Q: The target is a carboxymuconolactone decarboxylase family protein from Actinomycetes.

Target sequence: MVDPVSNPDETTRNRSRQLVTLGMLAARGGCERELTVHAKAALTAGLTSEELLETALHSAVYCGFPRAMEFMFTIKKVLAEHELLSAS

Starting minibinder: SESERERAEEIFERFKEFLKPYIRAQFRERGLPDDDEDVDRMQDLILNYSDDFLETLEDIEEGGGYDSQAELEDRLFERMLERYRREYGAGR

The predicted pose of the binder on its target:
């Protein structure tokens, strides 16, 4: 596995793949388990809580509120587990 | 870090501002009171029972889905509204 900090092309490619995956899962709907797995993978790949939340917020513009709520609530839950957002 | 959590909370607050017009429209469509206090109560309830929301959505998707986005929104909102009435409508 290539160190994301030491190889910008691989870092950019990996981060882009994580965001595309999250967006596609959110748009499909009913993918809470997969959203959870890939949100955690995105944090491991170095995406920030801000980037994940902004992506989820953006989805409300295109995916309708049920899917945007699924995405946002899933991200909130993952971040709370990592102590990056309050659980309430 | 505390700073990181504060920035994340700020983004989530922005999401809540997107959610309010949706709730207000859903209340108005049903002839329910839609002032700021009612909308805030429903929003807080949805956020407090977000696991129930996620479970409901999964059940609908696995059970054969829905015919339209409007149907999905209606079914999900009705589930949340049942809880809202139980918490705020009893005794009125």
């Amino acid at each position: 596995m290539v160190d994301p900090v030491s190889n910008p092309d691989e870092t950019t490619r990996n981060r882009s793949r994580q965001l595309v995956t999250l967006g596609m899962l959110a748009a499909r709907g009913g993918c809470e388990r997969e959203l959870t797995v890939h949100a955690k993978a995105a944090l491991t790949a170095g995406l920030t809580s801000e980037e994940l939340l902004e992506t989820a917020l953006h989805s409300a513009v295109y995916c309708g509120f049920p899917r945007a709520m699924e995405f946002m609530f899933t991200i909130k839950k993952v971040l709370a587990e990592h102590e990056l957002l309050s659980a309430s | 870090s505390e700073s990181e959590r504060e920035r994340a909370e700020e983004i989530f607050e922005r999401f809540k501002e997107f959610l309010k017009p949706y709730i207000r429209a859903q209340f108005r469509e049903r002839g329910l009171p839609d002032d700021d206090e009612d909308v805030d109560r429903m929003q807080d309830l949805i956020l407090n029972y977000s696991d129930d929301f996620l479970e409901t959505l999964e059940d609908i998707e696995e059970g054969g889905g829905y015919d339209s986005q409007a149907e999905l929104e209606d079914r999900l909102f009705e589930r949340m509204l049942e809880r809202y009435r139980r918490e705020y409508g009893a005794g009125r």

A: Every structure and binding outcome here is computed rather than measured.

Q: Is the binder variant R7→K/E9→A/E73→D predicted to enhance binding?

A: No, predicted binding is about unaltered. In helix 1, K7 keeps the salt bridge to target E50, while A9 gives up target L85. In helix 4, D73 still meets target P66. The starting design remains the parent, the best so far.

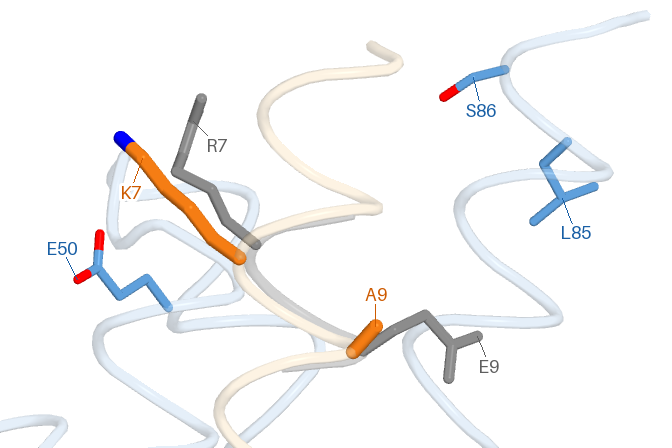
R7→K/E9→A near target E50, L85 and S86, with old side chains gray, new ones orange and target residues blue. These views use one predicted model apiece and draw its polar contacts as dashes; the description keeps to bonds found in a majority of the models.

Q: Would F53→D/L76→I be expected to mature affinity?

A: No, predicted affinity erodes sharply, and no reliable binding mode emerges. F53 in helix 3 lay against target P66, M69 and F73, and L76 in helix 4 against P66. Putting a charge on that greasy patch is the likelier culprit.

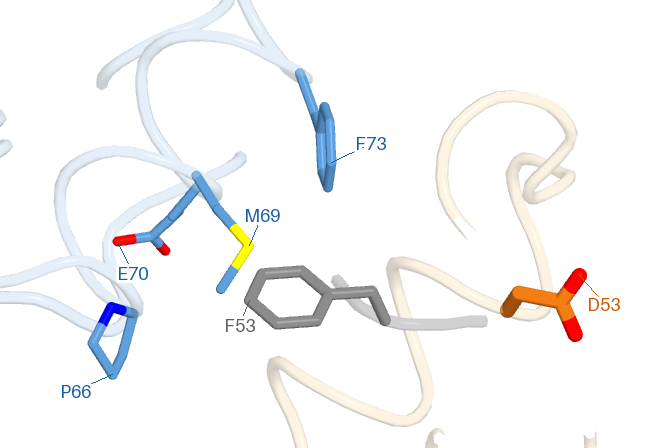
F53→D, overlaid on the parent's pose, near target P66, M69 and F73.

Q: Does L54→E/Q69→I bind less or more avidly than the parent in the model?

A: Far less avidly, with no dependable modelled placement. L54 in helix 3 touched target E32, E70 and F73, so a glutamate there may be repelled by the acids. In helix 4, isoleucine also cannot make Q69's hydrogen bond to target R67.

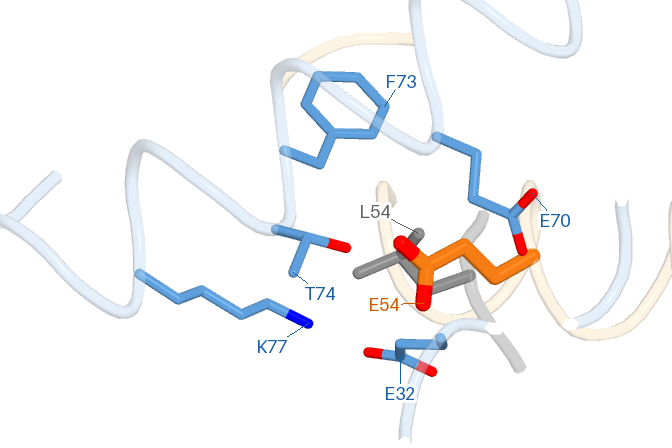
L54→E near target E32, E70 and F73.

Q: Does L54→G/E61→D/Q69→E reduce the predicted hold on the target?

A: No, the modelled hold is essentially unaffected. G54 only grazes target E32 and E70, D61 grazes target R28, and E69 forms a salt bridge with target R67. Leucine 54 seems dispensable here, so the previous loss may reflect added charge or the swap at 69.

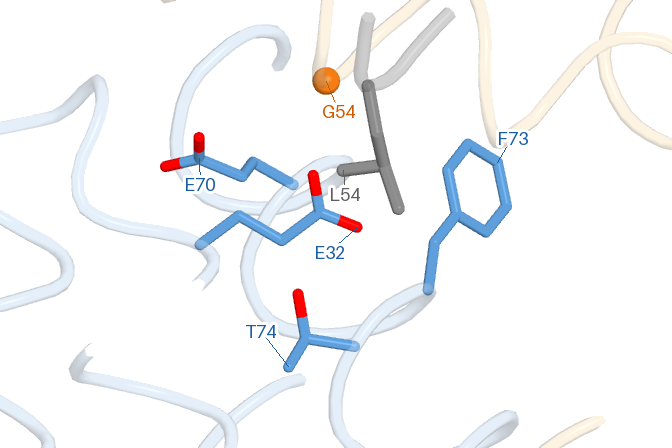
L54→G near target E32, E70 and F73.

Q: Does F18→V/L19→F/Y22→I enhance predicted binding?

A: No, it stays level in the prediction. Along helix 1, V18 largely withdraws from target L57 and F65, while the bulkier F19 adds target A60 and A68 to F65 and M69. I22 keeps target F65. Hydrophobic gains and losses may cancel.

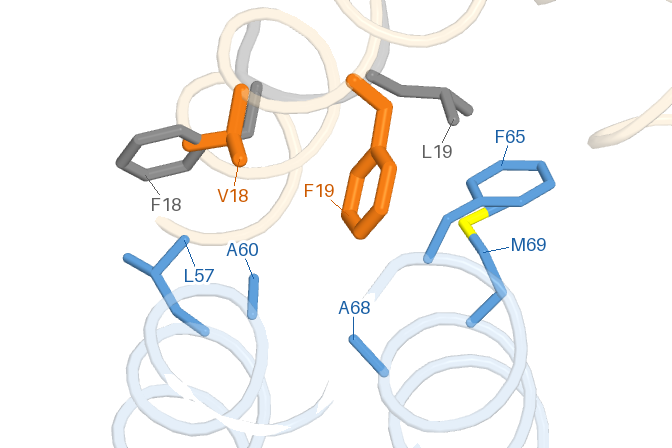
L19→F/F18→V near target L57, A60, F65, A68 and M69.

Q: Would R5→M/R14→Y/Y66→E count as affinity-maturing?

A: No, predicted affinity erodes. In helix 1, M5 gains target L84, but Y14 loses arginine's salt bridge to target E54 and its contact with target L57. Loop residue 66 loses its hydrogen bond to target R67. Those losses probably outweigh the gains, which include binder E61 pairing with R67.

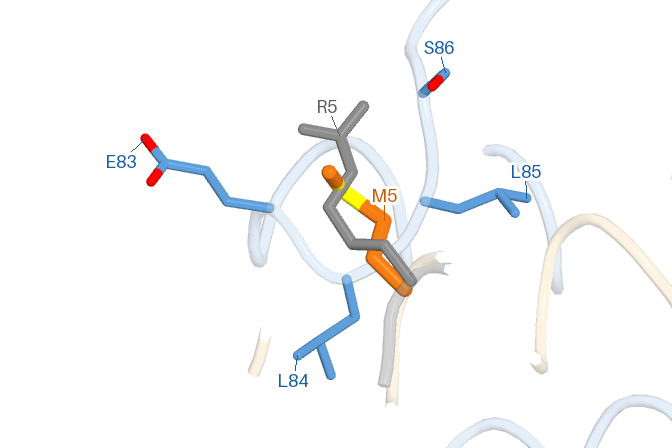
R5→M near target E83, L84 and L85.

Q: Is F15→D/E58→S/E73→Q modelled to bind less or more avidly?

A: Far less avidly, without a trustworthy predicted pose. F15 in helix 1 sat among target L57, M69 and M72, a nonpolar setting ill suited to aspartate. That is the main suspect, though the other swaps remove acids beside target E32 and P66.

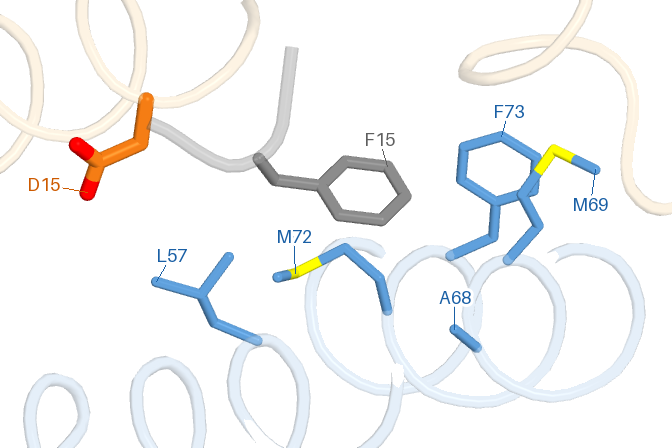
F15→D, overlaid on the parent's pose, near target L57, M69 and M72.

Q: Does I11→L/F18→L/E58→N loosen the hold?

A: No, the predicted hold is much the same. L11 in helix 1 retains target E50, L53, E54 and L57, while L18 only brushes L57. In helix 3, N58 replaces a like-charge encounter with target E32 by a hydrogen bond, with no net benefit.

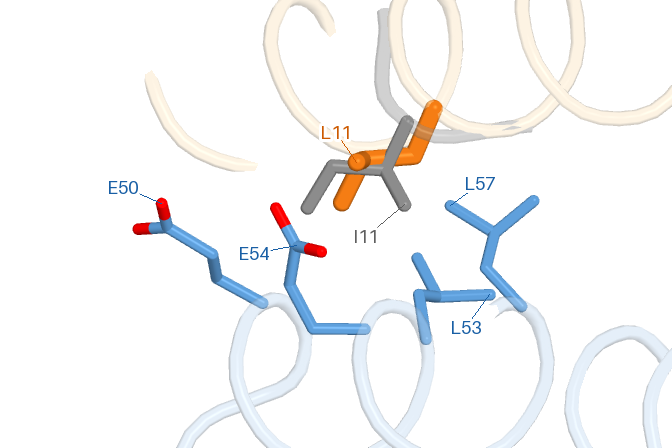
I11→L near target E50, L53, E54 and L57.

Q: Does I11→L/S50→E/E61→K enhance binding?

A: No, it reduces predicted binding, although binder E50 bridges to target K76. L11 loses target L57, and binder F53 and L54 lose target P66 and E32 respectively. L11 was tolerated before, which points toward the charge changes in helix 3. K61 touches target G30 but may disfavor nearby R67.

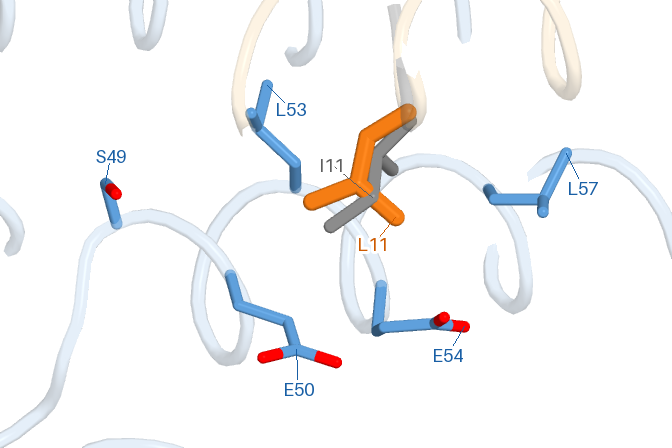
I11→L near target E50, L53, E54 and L57.

Q: Would Y22→H/E61→D be an affinity-maturing change?

A: Yes, it matures predicted affinity and becomes the parent. H22 keeps a ring against target F65. Where E61 only skimmed target G29 and G30, the shorter D61 forms a salt bridge with target R67, despite lying near target E70. That bridge plausibly helps, but D61 also appeared in a neutral trial, so it cannot take sole credit.

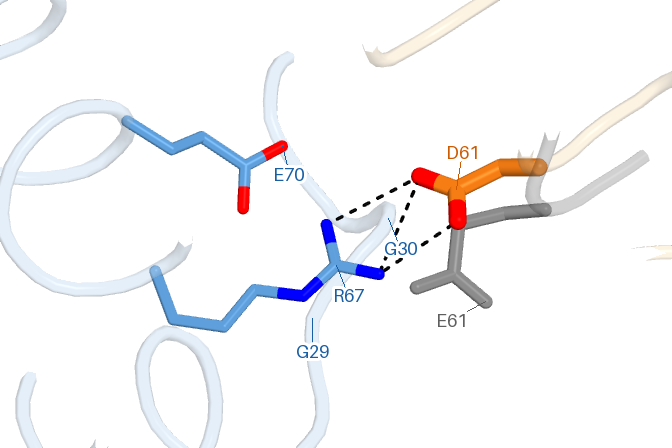
E61→D near target G29, G30, R67 and E70.

Q: Does F12→D/R14→M/F53→M bind less or more avidly than this parent?

A: Less avidly, by prediction. In helix 1, D12 trades phenylalanine's contact with target M72 and K76 for a salt bridge to K76, and M14 loses the bridge to target E54. M53 keeps target F73 but drops P66 and M69. Thinner hydrophobic coverage probably contributes.

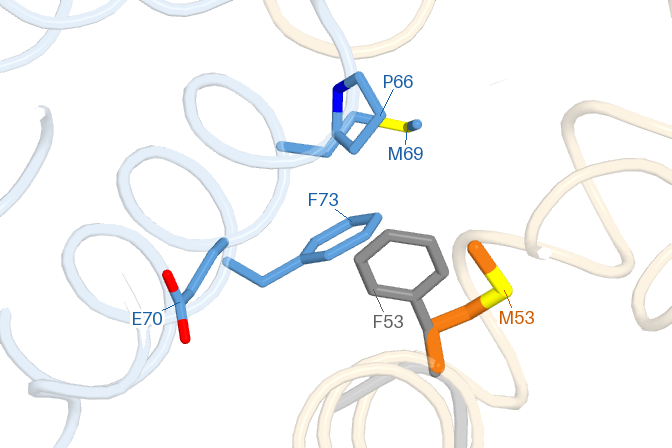
F53→M near target P66, M69 and F73.

Q: Does R7→N/F18→D/F53→Y weaken the modelled hold?

A: No, the predicted hold hardly changes. N7 hydrogen-bonds to target E50 in place of the salt bridge. D18 touches target L57 instead of A60 and F65, and Y53 retains target P66 and M69 but loses F73. Position 18 apparently tolerates even a charge.

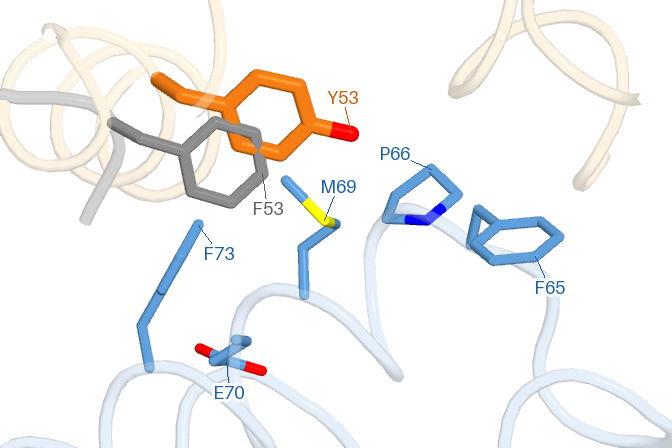
F53→Y near target P66, M69 and F73.

Q: Does F53→Y/Y66→N/Q69→L enhance binding?

A: No, predicted binding falls steeply. N66 loses tyrosine's hydrogen bond to target R67, L69 settles against target G64, and Y53 holds target M69 and F73 without P66. Since Y53 was just tolerated, the swaps at 66 and 69 look more responsible.

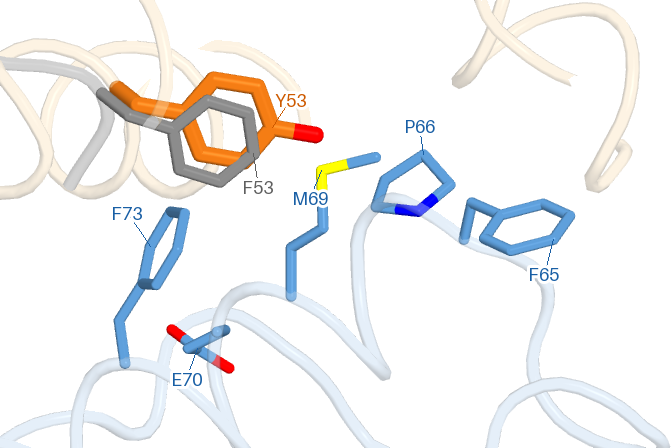
F53→Y near target P66, M69 and F73.

Q: Would I11→V/F53→Y/L76→V mature affinity?

A: Yes, predicted affinity matures, and this is the new parent. Y53 spans target P66, M69 and F73, as phenylalanine did. V11 keeps only target L53 and E54, V76 lets go of target P66, and binder F18 regains target L57. These contacts do not readily explain the gain.

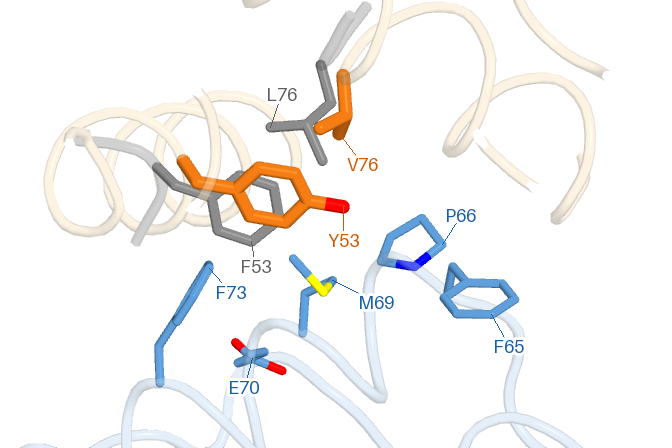
F53→Y/L76→V near target P66, M69 and F73.

Q: Is F15→E/L19→F/Y53→V expected to bind less or more avidly?

A: Far less avidly in the model. E15 bridges to target K76 and keeps M72 but abandons L57 and M69. F19 adds target A68, while V53 retains only target F73. As with aspartate, an acid at 15 probably costs more in nonpolar contact than it can repay.

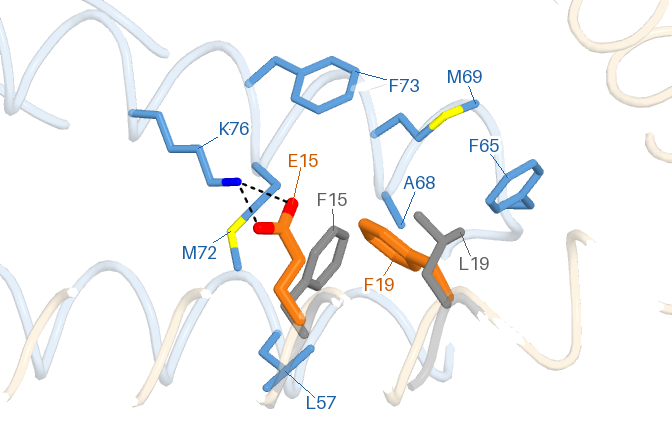
F15→E/L19→F near target L57, F65, M69, M72 and K76.

Q: Does R7→N/R14→N/Y53→V reduce the hold?

A: No, the predicted hold is about unaffected. The salt bridges to target E50 and E54 go, though N7 hydrogen-bonds to E50. V53 keeps target M69 and F73, and binder F15 spreads onto target A68 and F73, perhaps compensating. Tolerance of V53 here strengthens the case against E15.

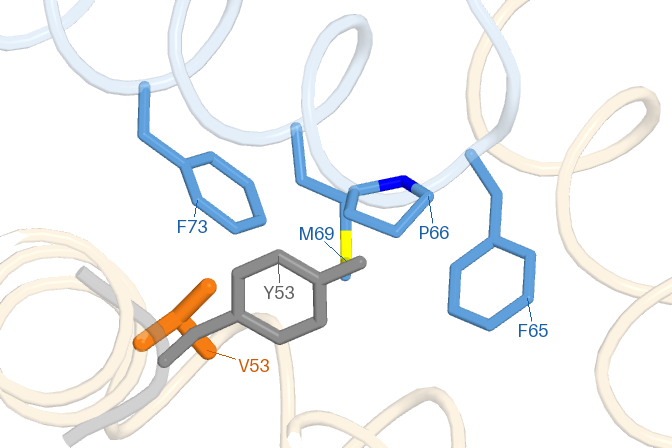
Y53→V near target P66, M69 and F73.

Q: Does A8→N/V11→A/D61→P enhance binding?

A: No, it greatly reduces predicted binding. In helix 1, N8 gains hydrogen bonds to target S49 and the backbone of target L84, but A11 keeps only target L53, and binder R7 loses target E50. P61 forfeits the bridge to target R67 and may distort helix 3. Either region could be responsible.

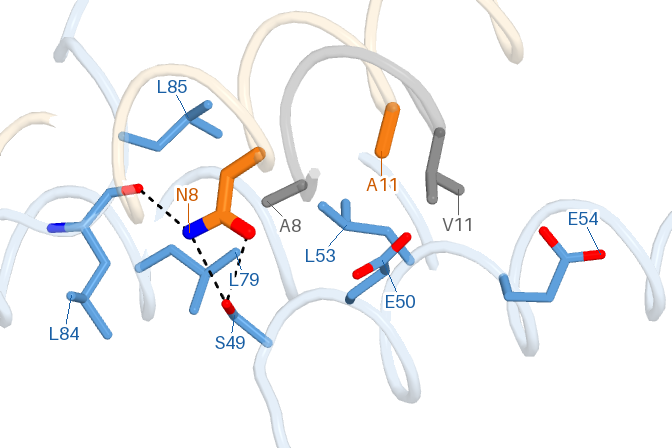
A8→N/V11→A near target S49, L53, E54 and L84.

Q: Would F18→A/S50→P/E58→R be considered affinity-maturing?

A: Yes, predicted affinity matures, making this the parent. R58 forms a salt bridge with target E32, which glutamate could not, though it lies near target K77. P50 keeps target F73 and sits early in helix 3, where proline is more easily accommodated. A18 mostly vacates target L57, A60 and F65, while binder F15 gains target A56 and A68. Charge pairing and a better-seated F15 may both contribute.

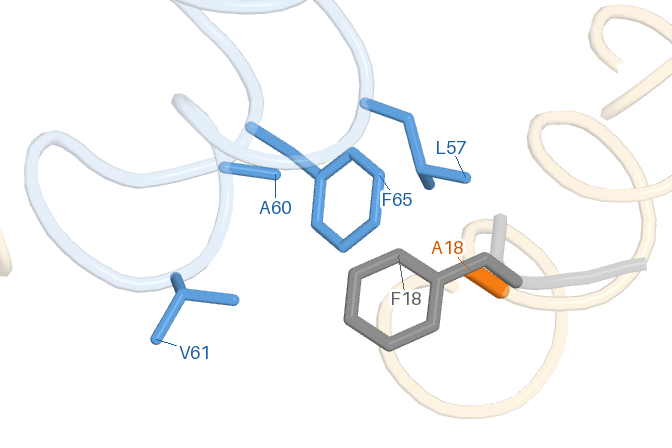
F18→A near target L57, A60 and F65.

Q: Which design is best overall?

A: That last one, predicted to bind far better than the start, with a confidently modelled interface. It carries I11→V/F18→A/Y22→H/S50→P/F53→Y/E58→R/E61→D/L76→V.

Final sequence: SESERERAEEVFERFKEALKPHIRAQFRERGLPDDDEDVDRMQDLILNYPDDYLETLRDIDEGGGYDSQAELEDRVFERMLERYRREYGAGR

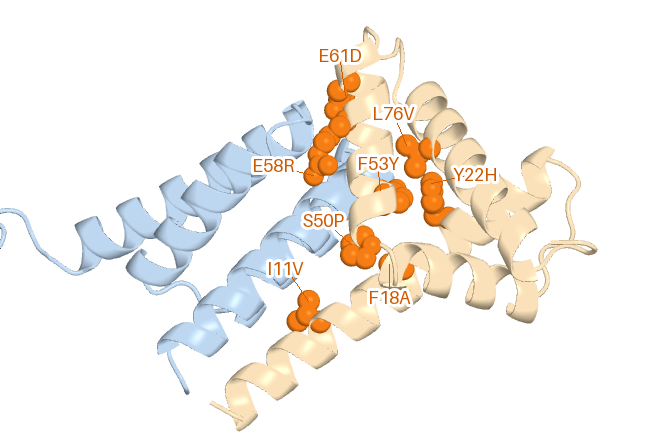
The final complex, with the target pale blue, the binder pale orange and side chains that differ from the start as orange spheres.

Q: What does this target want from a binder?

A: The predictions favor nonpolar coverage of target L57, F65, P66, M69, M72 and F73. Binder F15 is central, supported by F12, L19 and a moderate hydrophobe at 11. Position 53 suits an aromatic ring, although valine can pass, and 18 needs no bulk.

Around that core, they favor polar partners: binder D61 and Y66 for target R67, R58 for target E32, and D51 for target K77. The arginines at binder 7 and 14 pair with target E50 and E54 but appear replaceable.

They disfavor acids at binder 12, 15, 53 and 54, lysine or proline at 61, replacing Y66, and branched hydrophobes at 69. Each of these came alongside other swaps, so the individual warnings remain inferences.